A phenylalanine in a loop, flanked by a glycine and a glutamine and close to two aspartates, marks the site on this target, a MerR-like DNA binding protein from Streptomyces. The binder is a nanobody, numbered sequentially along its chain. All structures and binding effects here are computed estimates that only experiments could confirm.

Target sequence: MTAGPSAEQRTDDPIPALIAAAFDSTRRYPEHERFVEIDKLLREEIERLQIIARRMADRTPHRSYDWYRLVNAVDRADDACGFQLGTTLQAALQVSELARRVAELRQVTAP

Starting nanobody: QVQLVESGGGLVQPGGSLRLSCVDSRSITDYYGRNWYRQAPGKERELVAALTKSGTTRYADSVKGRFTISRDNAKNTVYLQMRDLKPEDTAVYYCNLVLRSRGGDNPWGQGTQVTVSS

Predicted structure:
């Protein structure tokens, strides 16, 4: 772990930068190995957040508005993960979709 | 041992049909999707059809309306029904299982050759 300067004690959260890198990939295509890395990290974060979202849904009144928000975010993330990473444009669209699912999961699991 | 076994390839005339099968011998249920790819000589492996666990499908533009992906969960099998085959469909066809596990490589089959020729 590396320490940063002034406000770094708030978080060493890498996820916003990962999301930004995924969205930037549609403008400036990185190397294929970079797409593989972004894809892997986004899928890992989706799985982590899905565990949290499922636990929150278990504590949420069944079929309430909030329960559906959690369950639907988990399901949309499952569908986004069902495709193998492609190349160039397909890879950029794929990682952008995974990034949107991460952003959604972070929103619905926020305290 | 994870094994995906493709079958159903062969030699067919233009306009013909083939049905490819891919059996998962270990009956893996913890997956995100099952896909078909193809690779022609001198080309990159490309997505042909994908089927997510929820039933969402996607097709390459070059095969829409001609190919259909489907599954039989009781047989742990995914199918690719190919109709109106063209010489440009000639390739080795591979199936793929997209796992939920972060630590594993997604398994691929060994491939089945499809040759469309008069």
């Amino acid at each position: 772990m590396t320490a940063g300067p002034s406000a770094e004690q708030r978080t060493d959260d890498p996820i916003p930068a990962l999301i930004a890198a995924a969205f930037d990939s549609t403008r400036r295509y990185p190397e294929h190995e970079r797409f593989v890395e972004i894809d892997k990290l986004l899928r890992e974060e989706i799985e982590r957040l899905q565990i949290i979202a499922r636990r929150m849904a278990d504590r949420t009144p069944h079929r309430s508005y909030d329960w559906y928000r959690l369950v639907n975010a988990v399901d949309r993330a499952d569908d986004a993960c069902g495709f193998q990473l492609g190349t160039t444009l397909q890879a950029a669209l794929q990682v952008s979709e995974l990034a949107r699912r991460v952003a959604e999961l972070r929103q619905v699991t926020a305290p | 041992q994870v094994q995906l076994v493709e079958s159903g390839g062969g030699l067919v005339q233009p306009g013909g049909s083939l049905r490819l099968s891919c059996v998962d011998s270990r009956s893996i249920t913890d997956y995100y999707g099952r896909n078909w790819y193809r690779q022609a000589p001198g080309k990159e492996r490309e997505l042909v059809a994908a089927l997510t666990k929820s039933g969402t499908t996607r097709y390459a533009d070059s095969v829409k309306g001609r190919f259909t992906i489907s599954r039989d969960n009781a047989k742990n099998t995914v199918y690719l029904q190919m109709r109106d085959l063209k010489p440009e469909d000639t390739a080795v066809y591979y199936c793929n299982l997209v796992l939920r596990s972060r630590g594993g490589d997604n398994p691929w089959g060994q491939g089945t050759q499809v040759t469309v020729s008069s």

Q: What comes of G to S at position 33, N to K at 35, T to D at 56 and R to I at 102?

A: The model finds this design far less likely to bind than the start and cannot place it reliably. Binder T56 had hydrogen-bonded to target D79, which aspartate may repel, and binder R102 had a salt bridge to target E47, which isoleucine cannot make.

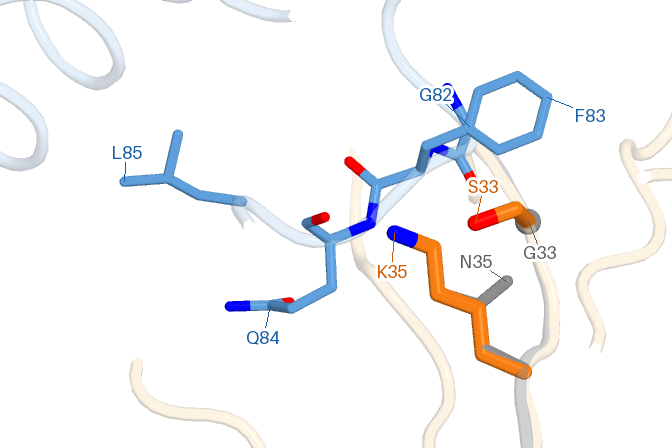
N to K at position 35 and G to S at 33 near target G82, F83 and Q84, with old side chains gray, new ones orange and target residues blue. The close-ups each come from a single predicted structure, whose polar contacts are dashed; some don't hold up in repeat predictions, and the text doesn't count them.

Q: What about G to R at position 33 alone?

A: Binding becomes much less likely, by the model, and no dependable pose emerges. This CDR1 glycine just grazes target G82, so there may be no room for arginine.

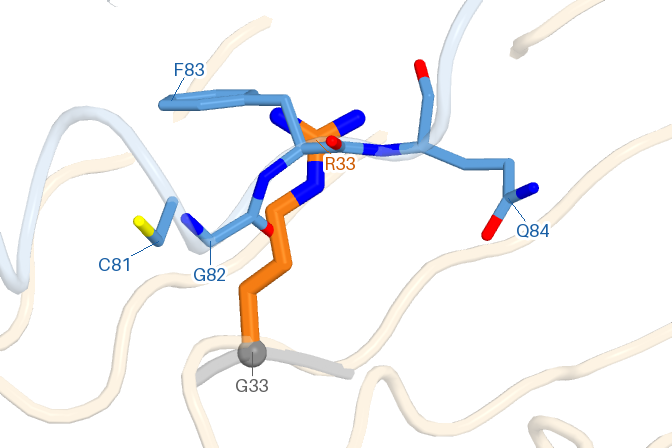
G to R at position 33, beside target C81, G82 and F83.

Q: How do T to A at position 52, R to A at 58, V to E at 98 and R to H at 100 fare?

A: The predicted chance of binding falls steeply, leaving the pose uncertain. In the start, binder T52 hydrogen-bonds to target D79, R58 rests on target F83, V98 on target G82 and Q84, and R100 pairs with target D78. Any of these could matter.

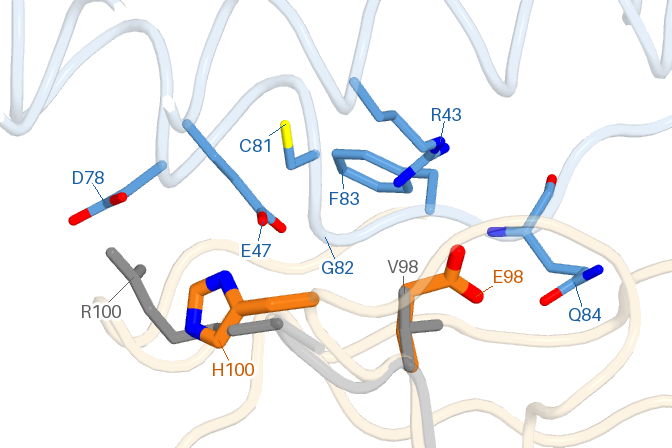
R to H at position 100 and V to E at 98, near target D78, G82 and Q84.

Q: And N to F at position 35?

A: This design is far less likely to bind, by the model, and has no trustworthy pose. The CDR1 asparagine lightly touches target G82, F83 and Q84; a rigid ring probably crowds that loop.

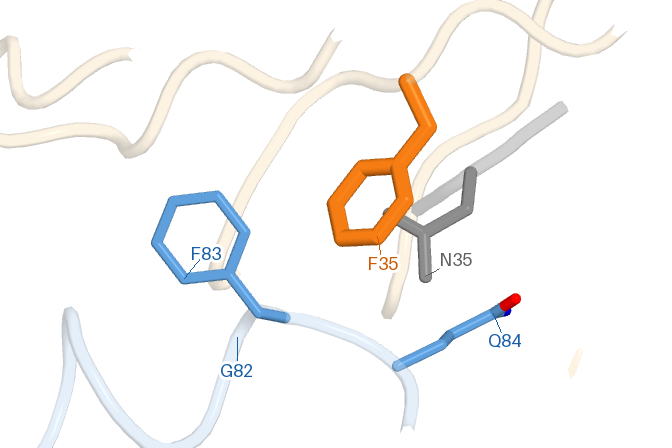
N to F at position 35, by target G82, F83 and Q84.

Q: What follows from Y to L at position 32, N to T at 96 and S to E at 101?

A: The model rates binding more likely, making this the best design so far. Binder L32 keeps tyrosine's contact with target C81 but drops its hydrogen bond to E47, while binder E101 finds no steady partner. Binder T96 now packs against target Q84, which also gains hydrogen bonds from binder N35 and the G104 backbone. That closer hold may outweigh the loss of binder R102's salt bridge.

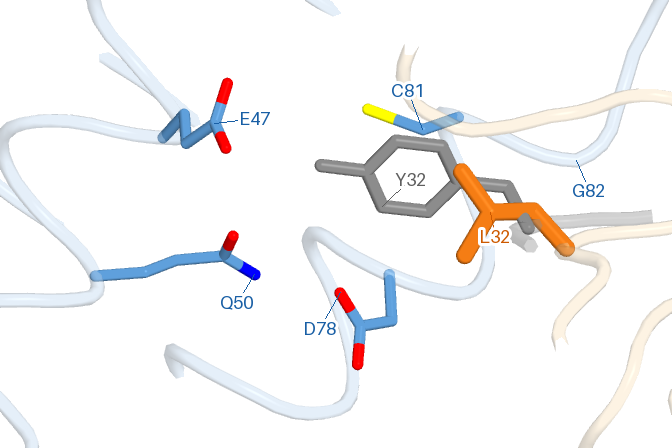
Y to L at position 32, near target E47, D78 and C81.

Q: Does D to N at position 105 matter?

A: Binding is about as likely as before, by the model, so the substitution is not kept. Either CDR3 side chain only brushes target Q84, and the charge seems unimportant.

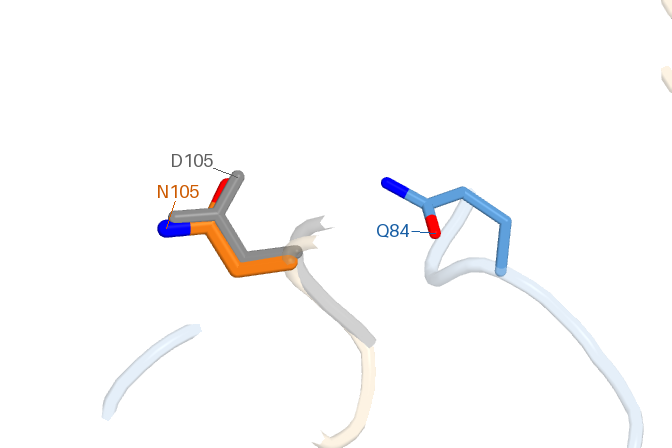
D to N at position 105, next to target Q84.

Q: What happens with L to N at position 32, N to L at 35, S to K at 54 and V to L at 98?

A: Predicted binding is much less likely than for the best design so far, with no reliable pose. Leucine cannot reproduce binder N35's hydrogen bonds to the target G82 and Q84 backbone. Binder S54's bond to target D79 and the packing of binder L32 and V98 are also at stake.

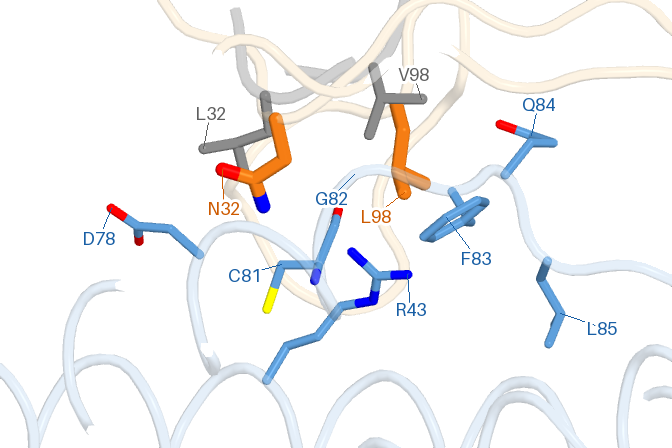
V to L at position 98 and L to N at 32, near target C81, G82 and F83.

Q: How about I to V at position 28, T to N at 52, R to Q at 58 and E to G at 101?

A: This design is more likely to bind, by the model, and becomes the best so far. Binder N52 hydrogen-bonds to the target D79 backbone, binder Q58 stays on target F83, and position 28 remains out of contact. The binder G101 backbone bonds to target E47, which glutamate may have repelled. In the framework, binder Y37 and L47 reach target G86 and Q90, respectively, though binder T56 loses its bond to target D79. No single substitution can take the credit.

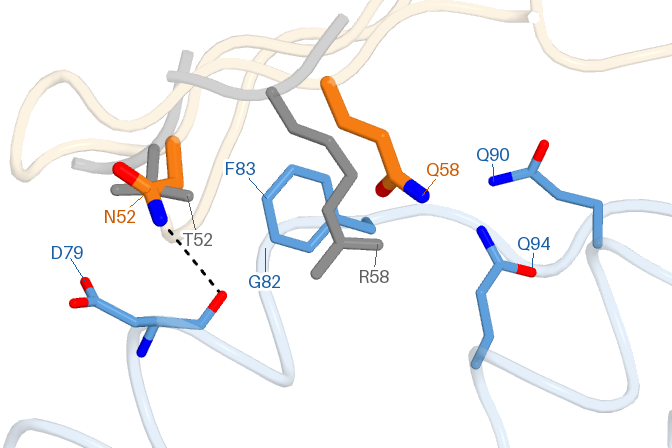
T to N at position 52 and R to Q at 58, near target D79, F83 and Q90.

Q: What do S to R at position 54, Q to L at 58, V to H at 98 and G to Q at 103 do?

A: They make binding far less likely in the model, which settles on no pose. Binder S54 had bonded to target D79, and binder V98 lay against target G82 and Q84. Larger residues may fit neither place.

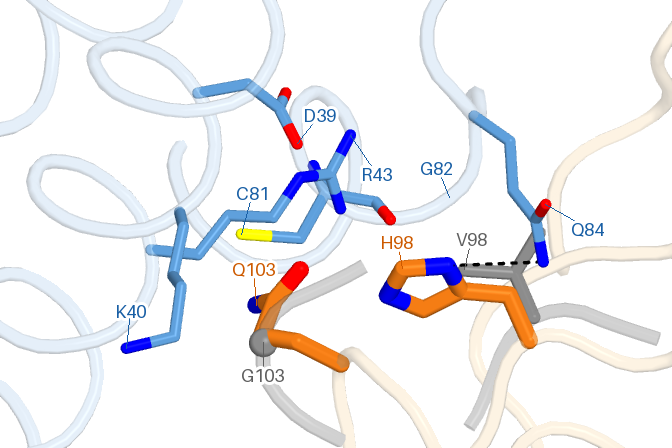
V to H at position 98 and G to Q at 103, near target K40, R43, G82 and Q84.

Q: Where do Q to N at position 58, T to Y at 96, G to E at 103 and G to R at 104 lead?

A: Modelled binding is much less likely. Binder N58 and Y96 still touch target F83 and Q84, respectively, but the CDR3 backbone bonds from position 104 to target Q84 and from G101 to target E47 vanish. So do the framework contacts with target G86 and Q90. CDR3 may need glycine's flexibility.

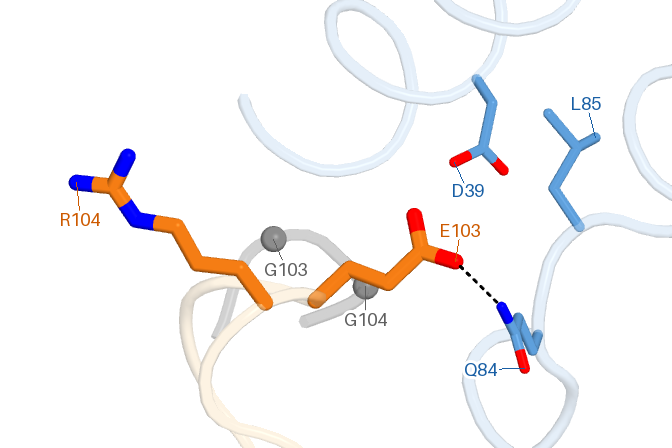
G to E at position 103 and G to R at 104, near target D39, Q84 and L85.

Q: What is the effect of L to N at position 32, Q to L at 58 and G to H at 103?

A: By the model, the chance of binding drops sharply. Binder H103 gains packing against target K40 and R43, and binder L58 stays on target F83. However, binder N32 reaches only target C81, where leucine also met D78, and the binder loses its packing from T96 and its framework contacts with target G86 and Q90. The new contacts apparently do not compensate.

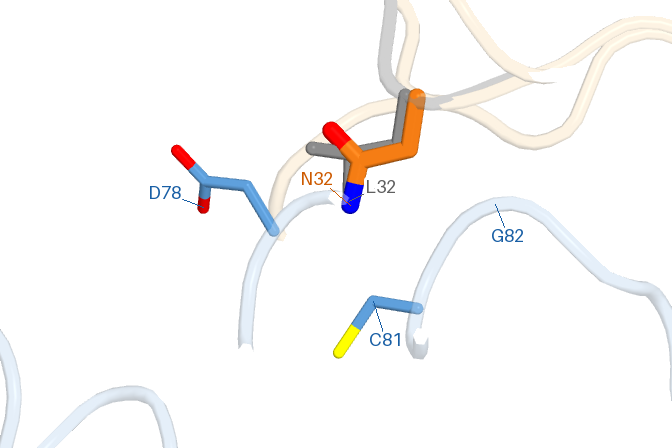
L to N at position 32, beside target D78, C81 and G82.

Q: And L to A at position 32, A to T at 50, R to S at 100 and G to T at 103?

A: The design is far less likely to bind, says the model, and its placement is unresolved. Serine cannot make binder R100's salt bridge to target D78, alanine offers target C81 less surface, and threonine at 50 may crowd target F83.

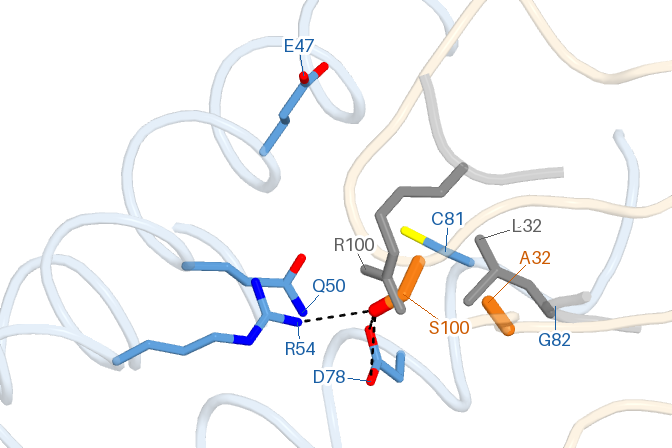
R to S at position 100 and L to A at 32, near target R54, D78 and C81.

Q: What results from G to T at position 33, A to G at 50 and T to N at 56?

A: Binding looks much less likely in the model, without a credible pose. Glycine removes the methyl group that binder A50 sets against target F83, while threonine adds bulk beside target G82. Binder T56 was only marginally involved.

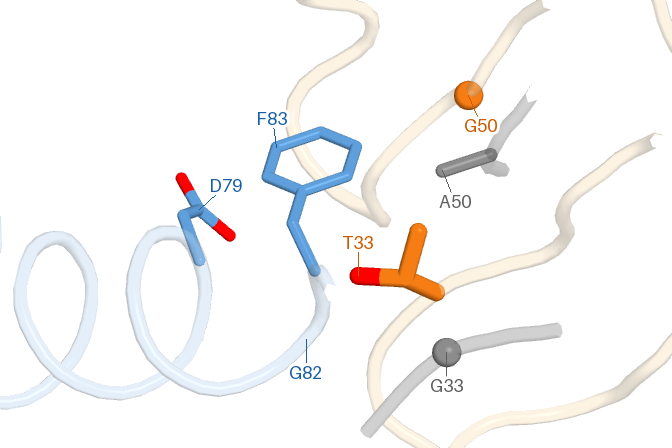
G to T at position 33 and A to G at 50, by target D79, G82 and F83.

Q: How does the design respond to S to G at position 54, T to R at 57 and N to S at 106?

A: It becomes far less likely to bind, by the model. Binder S106 preserves the hydrogen bond to target Q84, but binder G54 and R57 have no steady contacts. Target D79 loses both the serine's hydrogen bond and packing from binder N52, suggesting a loosened CDR2. The framework also lets go of target G86 and Q90.

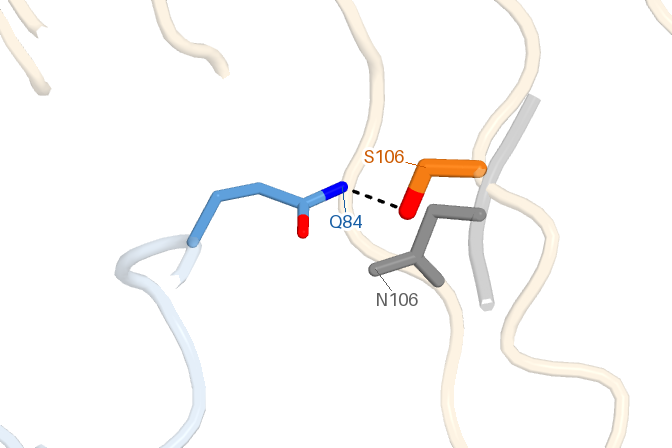
N to S at position 106, next to target Q84.

Q: What about L to H at position 32, N to L at 35 and T to H at 96?

A: The model makes binding much less likely and yields no convincing pose. Binder N35's bonds to the target loop backbone are again impossible, and the histidines may fit poorly against target C81 and Q84.

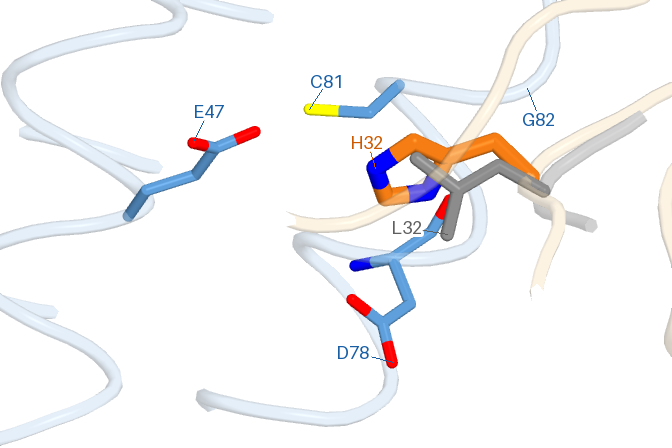
L to H at position 32, near target E47, D78 and C81.

Q: What happens with G to R at position 33, G to R at 101 and G to S at 104?

A: The computed likelihood of binding plunges, and the pose is uncertain. Binder G101 and G104 had made backbone bonds to target E47 and Q84, respectively. Arginine at 33 was already damaging alone, so it may suffice here.

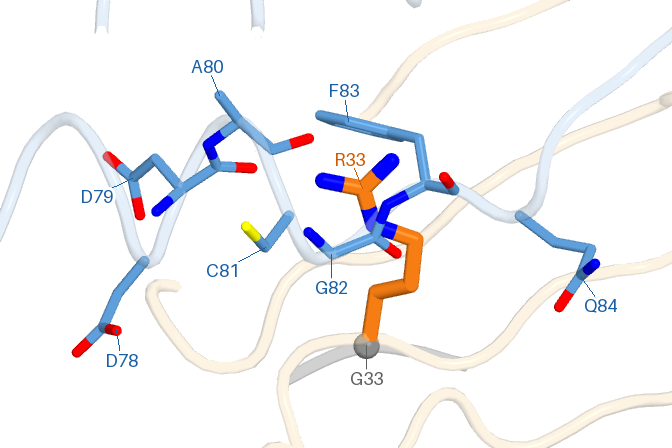
G to R at position 33, near target C81, G82 and F83.

Q: How does N to L at position 52 fare?

A: Binding is more likely, by the model, and this becomes the best design so far. The CDR2 leucine gives up asparagine's hydrogen bond but packs against target G82 as well as D79 and F83. Binder N35 and L47 now also meet target F83, and binder K53 meets target D78. Enclosing the aromatic ring seems worth more than the lost bond.

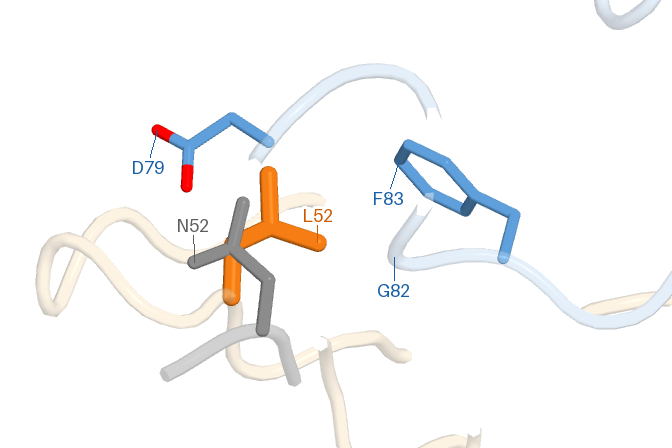
N to L at position 52, against target D79, G82 and F83.

Q: What comes of L to F at position 52, R to F at 100, G to Y at 101 and G to P at 104?

A: This design is far less likely to bind, by the model, and cannot be placed with confidence. The salt bridge from binder R100 to target D78 is no longer possible, and rings may disturb both the fit at position 52 and the CDR3 backbone bonds.

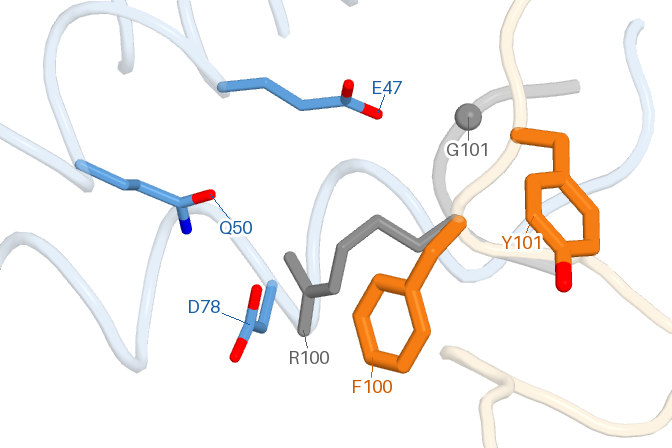
R to F at position 100 and G to Y at 101, near target E47, Q50 and D78.

The best design overall carries V28, L32, L52, Q58, T96 and G101. The model finds it far more likely to bind than the start and is confident of its interface.

Final nanobody: QVQLVESGGGLVQPGGSLRLSCVDSRSVTDYLGRNWYRQAPGKERELVAALLKSGTTQYADSVKGRFTISRDNAKNTVYLQMRDLKPEDTAVYYCTLVLRGRGGDNPWGQGTQVTVSS

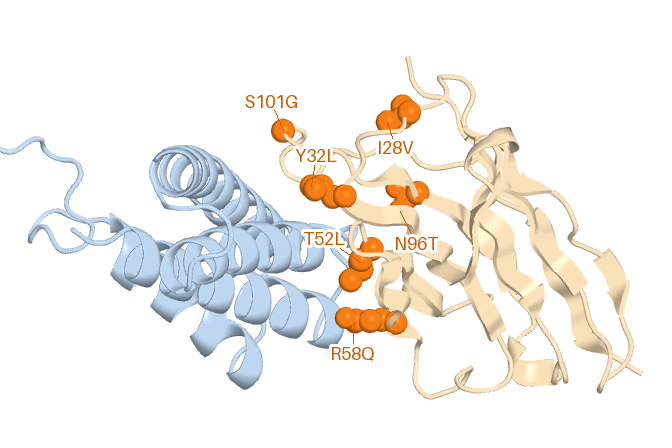
The final complex, with the target pale blue, the binder pale orange and side chains that differ from the start as orange spheres.

The predictions favor a binder that wraps the target's G82, F83 and Q84 loop. Binder L47, A50, L52, Q58 and V98 surround F83 with mostly nonpolar surface, with leucine at 52 the one gain traced to a single substitution. Binder L32 covers target C81. Target Q84 suits hydrogen bonds from binder N35, Y37, N106 and the G104 backbone, plus packing from T96 and W108. On the acidic side, target D78 takes the positive charges of binder K53 and R100, D79 the small hydroxyl of binder S54, and E47 the binder G101 backbone.

The predictions argue most directly against arginine at binder position 33 and phenylalanine at 35, where space appears tight. Enlarging V98, removing R100's charge and replacing S54 or the CDR3 glycines also look risky, though each was tried only alongside other substitutions.